Side-chain recognition between a minibinder and a bacterial 8-oxo-dGTP diphosphatase

The target is a bacterial 8-oxo-dGTP diphosphatase, an enzyme that hydrolyses an oxidised nucleotide before it can be built into DNA. The site considered here is a patch of β-strands and adjoining loops.

Target sequence: MKRMKIATAAIISRNGKYLIAKRKVGGIVGGKWEFPGGKVDGDESPKGALARELNEELDINANVGEIFDEHVHRYSTGTIKCLAYKIDFFTGKIELKEHDELRWVFPREFDKIDFVGNDKPICKKIRKLYS

The binder is a helical miniprotein of 83 residues, with this starting sequence: SLEKELSKMSFDELLKLLKENANGKPEIVNAIIKALIKAAKTVEDAKKFKSFLEENEQFAGVLDFLYNSFAKTATPEEVKELN

This is the structural model for those sequences.
């Protein structure tokens, strides 16, 4: 098998709304929306990687909970396995560090939001649970 | 392990420990918070924890978890009182 990259995504919810972030302009998916997260580096665990990414991107210290979704996504540049985890809680104040915008949105708003392709399966699963 | 030692402590001991370690290592702080959530079995304890979380902006991200965890085993009346 070619080396498959693993990406993580954080499901952070509050009062029925979900935290999403707009990627900085540039690159293949620049300017699109995503659930915060990132790639697993080296030998780190997926949960460890997600906690690290949330600290780097949002300045929070997250307690990563149970897996919410697992899927494989193909980009023109390769294939990624996406592991989406529920966030039990976090400490610290969310700060915008690496994204252009943060937004708390209801699942019913997802259709109007230009999500990266990798996160569209997550959106569908959330909507199914909420609806 | 730290989780084992924390599980032996009372709610009041854990809350004191959190106050003493609020600016400590995130792994330690998060472990104490998890133990407090598990220990908050009465509405009185949940209210104490809620008050502390509300007074400390860095812990505001714990409020929903406290509420949801307490609601799993609490009566509807107790859940209403916490809110």
């Amino acid at each position: 098998m070619k080396r498959m990259k693993i990406a993580t995504a954080a499901i952070i919810s509050r009062n029925g709304k979900y935290l999403i972030a707009k990627r900085k302009v540039g690159g293949i998916v620049g300017g699109k929306w995503e659930f915060p997260g990132g790639k697993v580096d080296g030998d780190e665990s997926p949960k460890g990687a997600l906690a690290r990414e949330l600290n780097e991107e949002l300045d929070i210290n997250a307690n990563v909970g149970e897996i919410f979704d697992e899927h494989v996504h193909r980009y023109s540049t390769g294939t990624i396995k996406c592991l989406a985890y529920k966030i039990d809680f976090f400490t610290g104040k969310i700060e915008l560090k690496e994204h252009d915008e943060l937004r708390w949105v209801f699942p019913r708003e997802f259709d109007k939001i230009d999500f990266v392709g990798n996160d569209k399966p997550i959106c569908k699963k959330i909507r199914k649970l909420y609806s | 392990s730290l989780e084992k030692e924390l599980s032996k402590m009372s709610f009041d001991e854990l809350l004191k420990l959190l106050k003493e370690n609020a600016n400590g290592k995130p792994e330690i702080v998060n472990a104490i918070i998890k133990a407090l959530i598990k220990a908050a079995k009465t509405v009185e304890d949940a209210k104490k924890f809620k008050s502390f979380l509300e007074e400390n902006e860095q812990f505001a991200g714990v409020l929903d978890f406290l509420y949801n965890s307490f609601a799993k085993t609490a009566t509807p009346e107790e859940v209403k009182e916490l809110n």

All structures and binding effects described here are computed predictions, and none is an experimental observation.

In the starting complex, the aromatic ring of target Phe89 lies among polar and charged neighbours. The binder meets Phe89 with Asn30, Ile33 and Lys34 from helix 3, and with Val62 and Phe65 from helix 5. Phe65 also touches target Asp88. Nearby, binder Pro26 rests on target Asn61, and binder Phe59 on target Thr91. Binder Glu57 forms a salt bridge with target Lys93, while binder Gln58 and target Gly92 share a backbone hydrogen bond.

Each trial makes substitutions in the best binder so far, called the reference, and is judged against it.

Trial 1. Scoring of Asn30Lys with Phe59His places the variant far below the reference, here the starting design, in predicted binding. No reliable bound arrangement emerges, so only the old contacts can guide interpretation. Lysine brings a charge to a position facing target Phe89, and histidine offers target Thr91 a smaller, more polar ring. Either could make the surface costlier to bury. The starting design is retained.

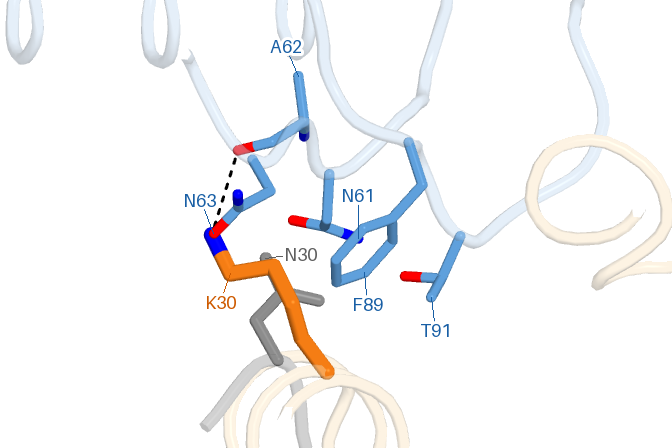
Binder Asn30Lys is shown with the old side chain in gray, the new one in orange, and target Asn61, Ala62, Asn63, Phe89 and Thr91 in blue. Only one of the repeated predictions is pictured each time, with dashes for its possible hydrogen bonds; the discussion ignores those that don't recur across predictions.

Trial 2. With Pro26Val and Ile33Val, the binder is expected to hold the target far less avidly. The original residues, both in helix 3, touch target Asn61 and Phe89 respectively, but the variant cannot be placed on the target with confidence. Valine is one carbon smaller than isoleucine and may leave a gap beside Phe89, while replacing proline relaxes a backbone constraint. The two effects cannot be separated, and neither substitution is kept.

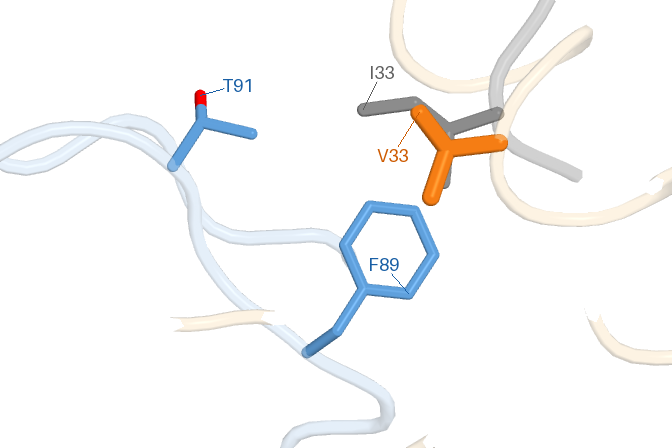
Binder Ile33Val is shown beside target Phe89 and Thr91.

Trial 3. The variant assessed here carries Ile33Tyr and Phe65Arg, and its predicted binding is much weaker than that of the reference. Binder Ile33 and Phe65 approach target Phe89 from different helices, and after their replacement the binding geometry is uncertain. Arginine might seem a natural partner for target Asp88, but it removes a hydrophobic ring from beside Phe89. Tyrosine may also be too bulky for the space that isoleucine fills. The reference stands.

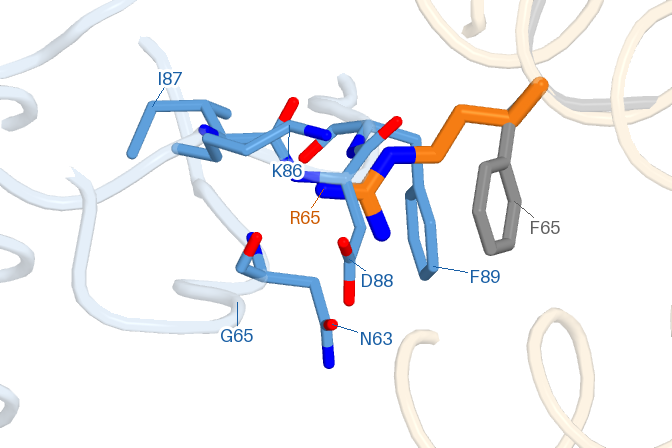
Binder Phe65Arg, with the variant laid onto the earlier design's pose, is shown near target residues including Asn63, Asp88 and Phe89.

Trial 4. Modelled against the target, Asn30Phe with Val79Ala ranks above the reference. Binder Asn30 touches only target Phe89, whereas the new ring also spreads across Asn61, Ala62 and Asn63. Even polar residues offer backbone and methylene surface on which a flat ring can lie. A backbone hydrogen bond also appears between binder Gly61 and target Phe90. Binder position 79, in helix 6, makes no persistent target contact in either form, so Phe30 is the likelier contributor, although it is not tested alone. Both substitutions pass into the new reference.

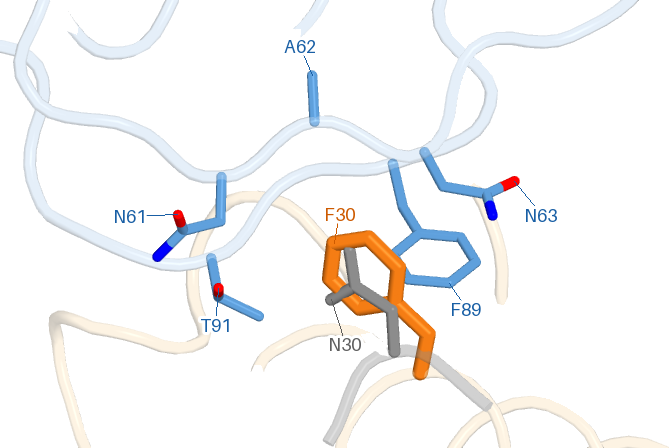
Binder Asn30Phe is shown with target Asn61, Ala62, Asn63, Phe89 and Thr91.

Trial 5. With Pro26Ser and Glu57Ala, the prediction is that the binder may well bind less avidly. Serine only grazes target Asn61, where the proline ring sat against it. Alanine cannot form the glutamate's salt bridge and scarcely reaches target Lys93. Each helix thus gives up a flanking contact, and either loss could account for the decline. The pair is set aside.

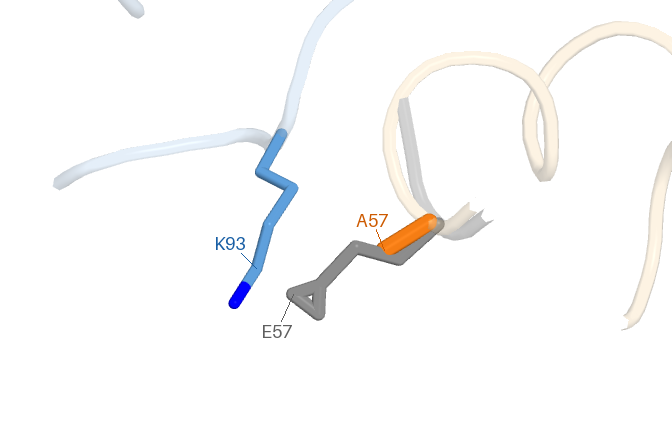
Binder Glu57Ala is shown opposite target Lys93.

Trial 6. For the variant with Glu57Ala and Phe65His, computed binding is weaker than that of the reference. Binder Ala57 touches target Lys93 this time, but again without a salt bridge. Binder His65 keeps the phenylalanine's contacts with target Asp88 and Phe89. Since the partners are unchanged, the cost probably lies in their chemistry: a missing charge pair, a more polar ring against Phe89, or both. Neither substitution is retained.

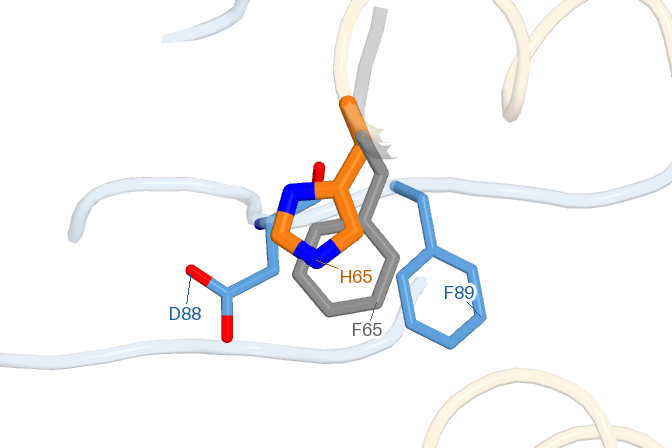
Binder Phe65His is shown with target Asp88 and Phe89.

Trial 7. Scoring of Ala60Ile with Asp64Thr puts predicted binding far below that of the reference. Both positions lie in helix 5 near target Arg14, which Ala60 brushes and Asp64 lies against. Isoleucine, despite its size, finds no lasting contact, and threonine only skims target Ser13 and Arg14. Removing a negative charge beside arginine is one plausible cost. Both new residues are also β-branched, a shape that helices tend to accommodate poorly. The reference is unchanged.

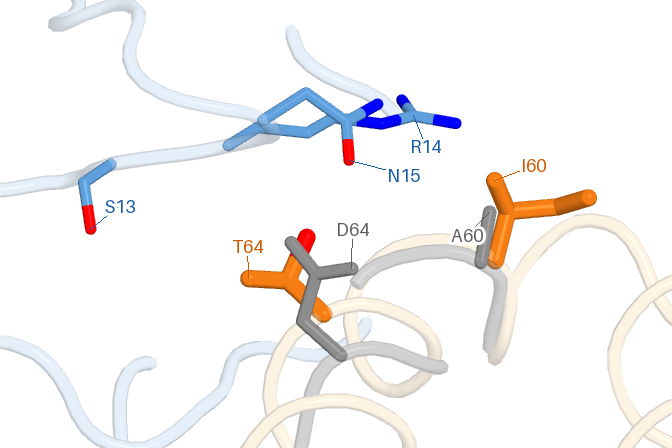
Binder Asp64Thr and Ala60Ile are shown with target Ser13, Arg14 and Asn15.

Trial 8. With Phe52Tyr and Leu63Ile, the binder is predicted to bind more avidly. Neither position 52, in helix 4, nor position 63, in helix 5, is in steady contact with the target before or after the change. Elsewhere, binder Phe30 extends its reach to target Thr91. A small adjustment of the helices could be responsible, but direct contacts at the substituted positions do not explain the gain. This variant becomes the reference.

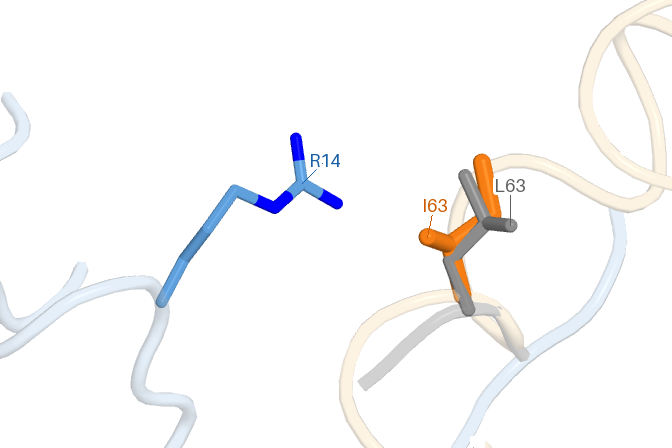
Binder Leu63Ile is shown with target Arg14.

Trial 9. The combination assessed is Ile33Pro with Glu57Lys, and its modelled binding is far weaker than that of the reference. No dependable complex is obtained, though both substitutions have evident liabilities. Proline lacks the amide hydrogen needed within a helix and may distort helix 3 where Ile33 meets target Phe89. Lysine replaces the acidic partner of target Lys93 with a like charge. Both are discarded.

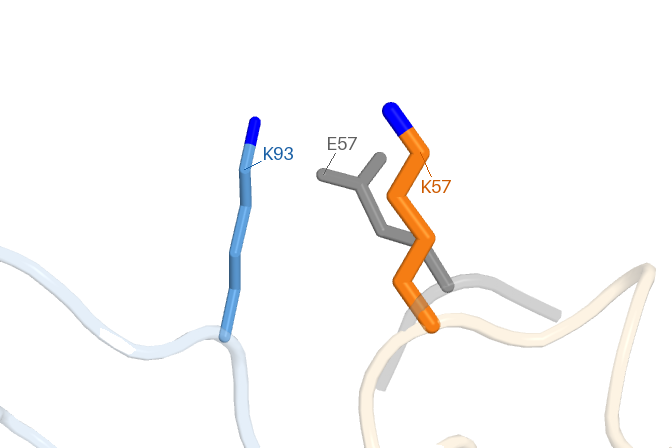
Binder Glu57Lys is shown near target Lys93, with the variant laid onto the earlier design's pose.

Trial 10. Computed binding places Phe30Leu with Asp64Glu far below the reference. Binder Leu30 keeps target Phe89 but loses Asn61, Ala62, Asn63 and Thr91. Binder Glu64 still touches target Arg14, yet lacks the salt bridge that Asp64 makes in the current reference. The whole binder also shifts: its Pro26, Val29 and Gln58 settle against target Phe89, Thr91 and Gly92 respectively, while its Ile33 and Lys34 leave Phe89 and its Phe59 leaves Thr91. Preserving hydrophobicity and charge is apparently insufficient when shape and length change. The pair is not carried forward.

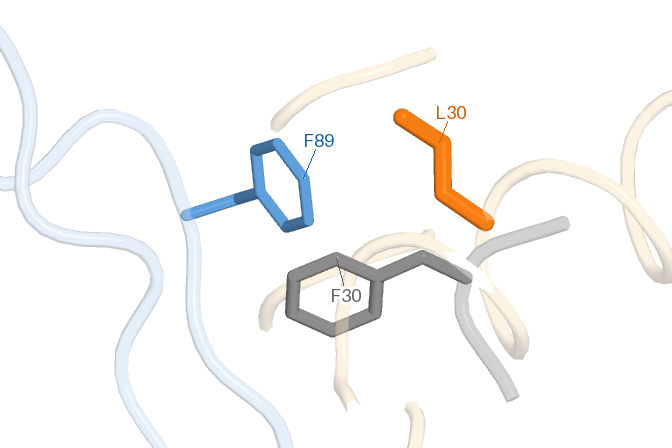
Binder Phe30Leu is shown beside target Phe89, with the old binder laid onto the new pose.

Trial 11. With Phe30Ser and Glu57Ser, the binder is expected to engage the target less avidly. The broad footprint of binder Phe30 shrinks to target Phe89 alone, and binder Ser57 loses hold of target Lys93. Both serines are probably too short to replace what is removed. The decline is nevertheless milder than in trial 10, so side-chain size at position 30 cannot alone explain the two results. The reference remains in place.

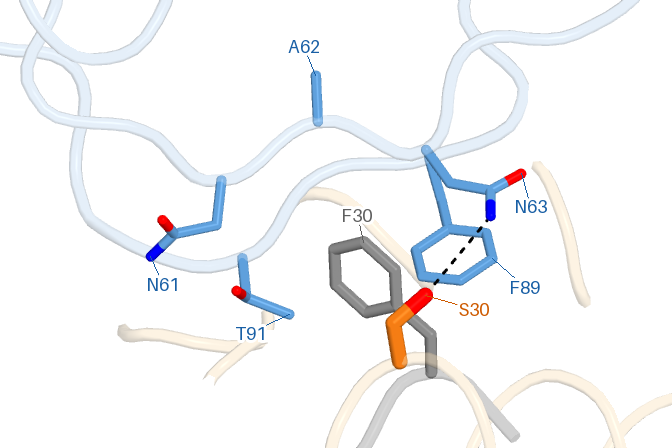
Binder Phe30Ser is shown with target Asn61, Ala62, Asn63, Phe89 and Thr91.

Trial 12. Here the variant bears Phe30Leu and Ile33Glu, and its predicted binding is much weaker than that of the reference. Its position on the target is too uncertain for contacts to be assigned. Both original residues lie against target Phe89. Glutamate would bring a strongly hydrated carboxylate to that nonpolar ring, probably compounding the loss of aromatic surface at binder position 30. Neither substitution is kept.

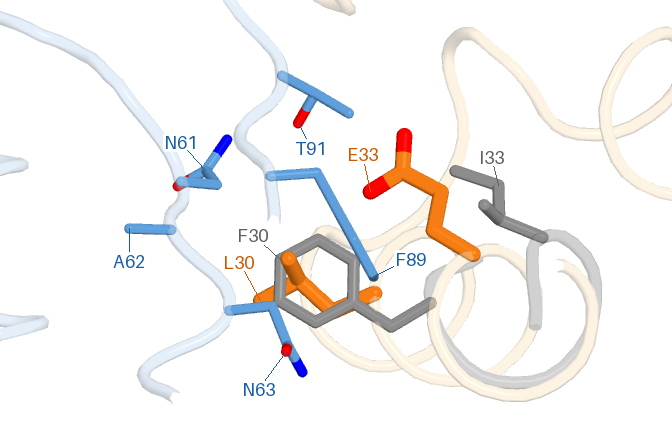
Binder Phe30Leu and Ile33Glu are shown with target Asn61, Ala62, Asn63, Phe89 and Thr91.

Trial 13. Scoring of Glu57Asn with Phe65Tyr leaves predicted binding about level with the reference. Binder Asn57 lies against target Lys93 without a salt bridge, and binder Tyr65 keeps a six-membered aromatic ring on target Asp88 and Phe89. The charge pair therefore seems dispensable in this setting, although a gain from tyrosine could be masking a loss at position 57. With no clear advantage to the variant, the reference is retained.

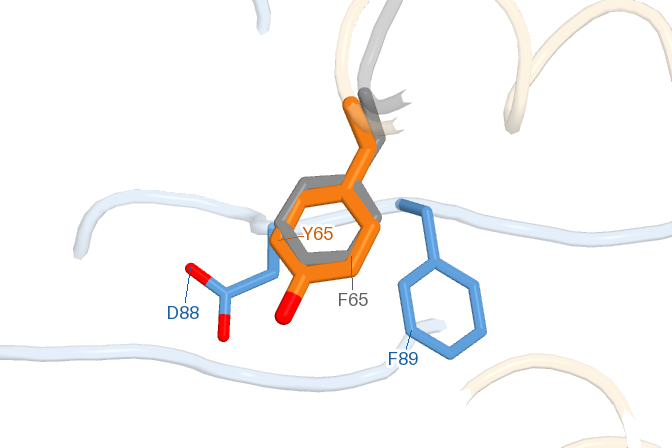
Binder Phe65Tyr is shown with target Asp88 and Phe89.

Trial 14. With Pro26Tyr and Phe30Leu, the modelled binder may well bind less avidly. Binder Tyr26 maintains contact with target Asn61. Binder Leu30 reaches target Asn61 and Phe89, but not Ala62, Asn63 or Thr91. In helix 5, Glu57 no longer packs against target Lys93, and Gly61 loses its hydrogen bond to target Phe90. This suggests that changes in one helix can disturb the seating of the other. The pair is set aside.

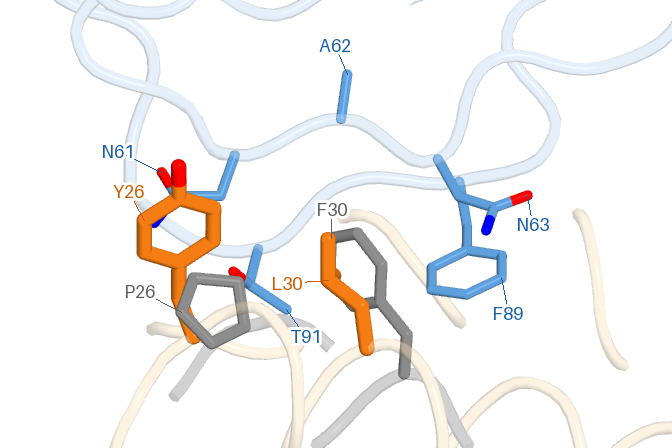
Binder Phe30Leu and Pro26Tyr are shown with target Asn61, Ala62, Asn63, Phe89 and Thr91.

Trial 15. For the variant with Met9Lys and Ile37Val, computed binding is stronger than that of the reference. Position 9 lies in a loop and position 37 in helix 3, and neither makes a sustained target contact with its old or new side chain. Binder Asp64, however, gains a hydrogen bond to the backbone of target Asn15. That bond may contribute, but the contacts do not reveal how either substitution brings it about. Both enter the reference.

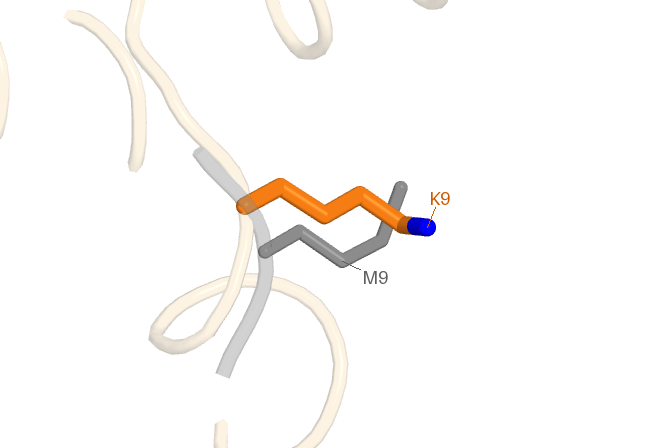
Binder Met9Lys is shown with no target residue close enough to be drawn.

Trial 16. Modelled against the target, Lys16Ala with Ala60Leu ranks about level with the reference. Binder position 16, in helix 2, has no regular target contact in either form. Leucine at position 60 merely brushes target Arg14, as alanine does, so its added hydrophobic surface appears to go unused. The reference is kept.

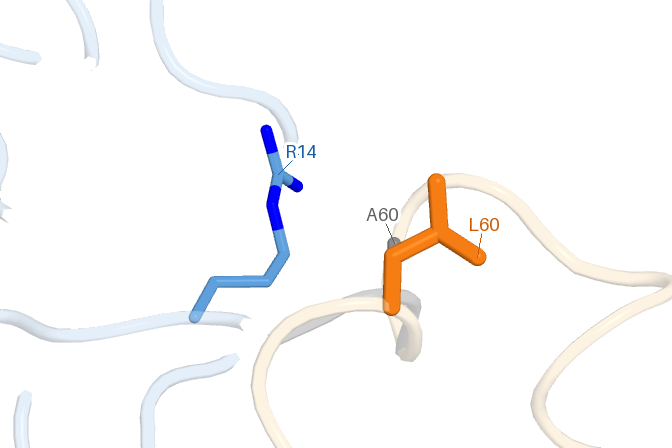
Binder Ala60Leu is shown near target Arg14.

The best design overall is the one from trial 15, which carries Met9Lys, Asn30Phe, Ile37Val, Phe52Tyr, Leu63Ile and Val79Ala. Its predicted binding is far better than that of the starting design, and its interface is modelled with confidence.

Final sequence: SLEKELSKKSFDELLKLLKENANGKPEIVFAIIKALVKAAKTVEDAKKFKSYLEENEQFAGVIDFLYNSFAKTATPEEAKELN

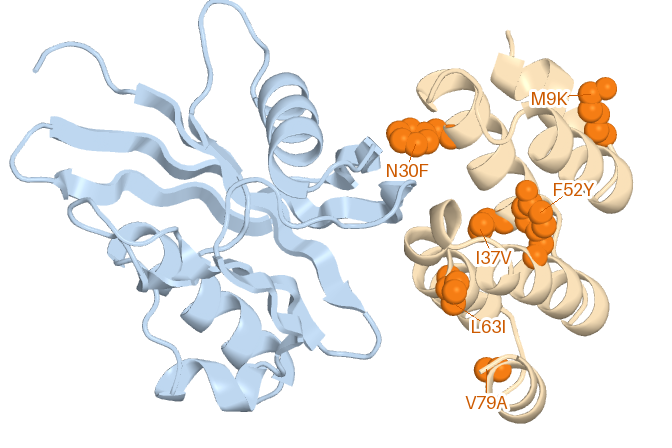
The whole final complex is shown with the target in pale blue, the binder in pale orange, and the side chains that differ from the start as orange spheres.

The predictions favor a binder that gathers hydrophobic side chains around target Phe89. In this fold, that means a broad aromatic ring at position 30, extending over target Asn61, Ala62, Asn63 and Thr91, together with isoleucine at 33 and phenylalanine or tyrosine at 65. Binder Lys34 and Val62 complete the cluster, with Pro26 and Phe59 resting on target Asn61 and Thr91.

Around this centre, the favored contacts are polar. Binder Gln58 and Gly61 make backbone hydrogen bonds to target Gly92 and Phe90, and a short acidic side chain at position 64 meets target Arg14 and Asn15. Position 57 appears best served by a polar residue long enough to reach target Lys93, whether or not it forms a salt bridge. Substitutions away from the interface also merit attention, since they can accompany new contacts within it.

The predictions disfavor variants with leucine, serine or lysine at binder position 30, with a smaller, bulkier, charged or helix-breaking residue at 33, or with histidine or arginine at 65. The same holds for those with lysine facing target Lys93, or with β-branched residues at both 60 and 64. Because every substitution is tested as one of a pair, these preferences for individual positions remain inferences.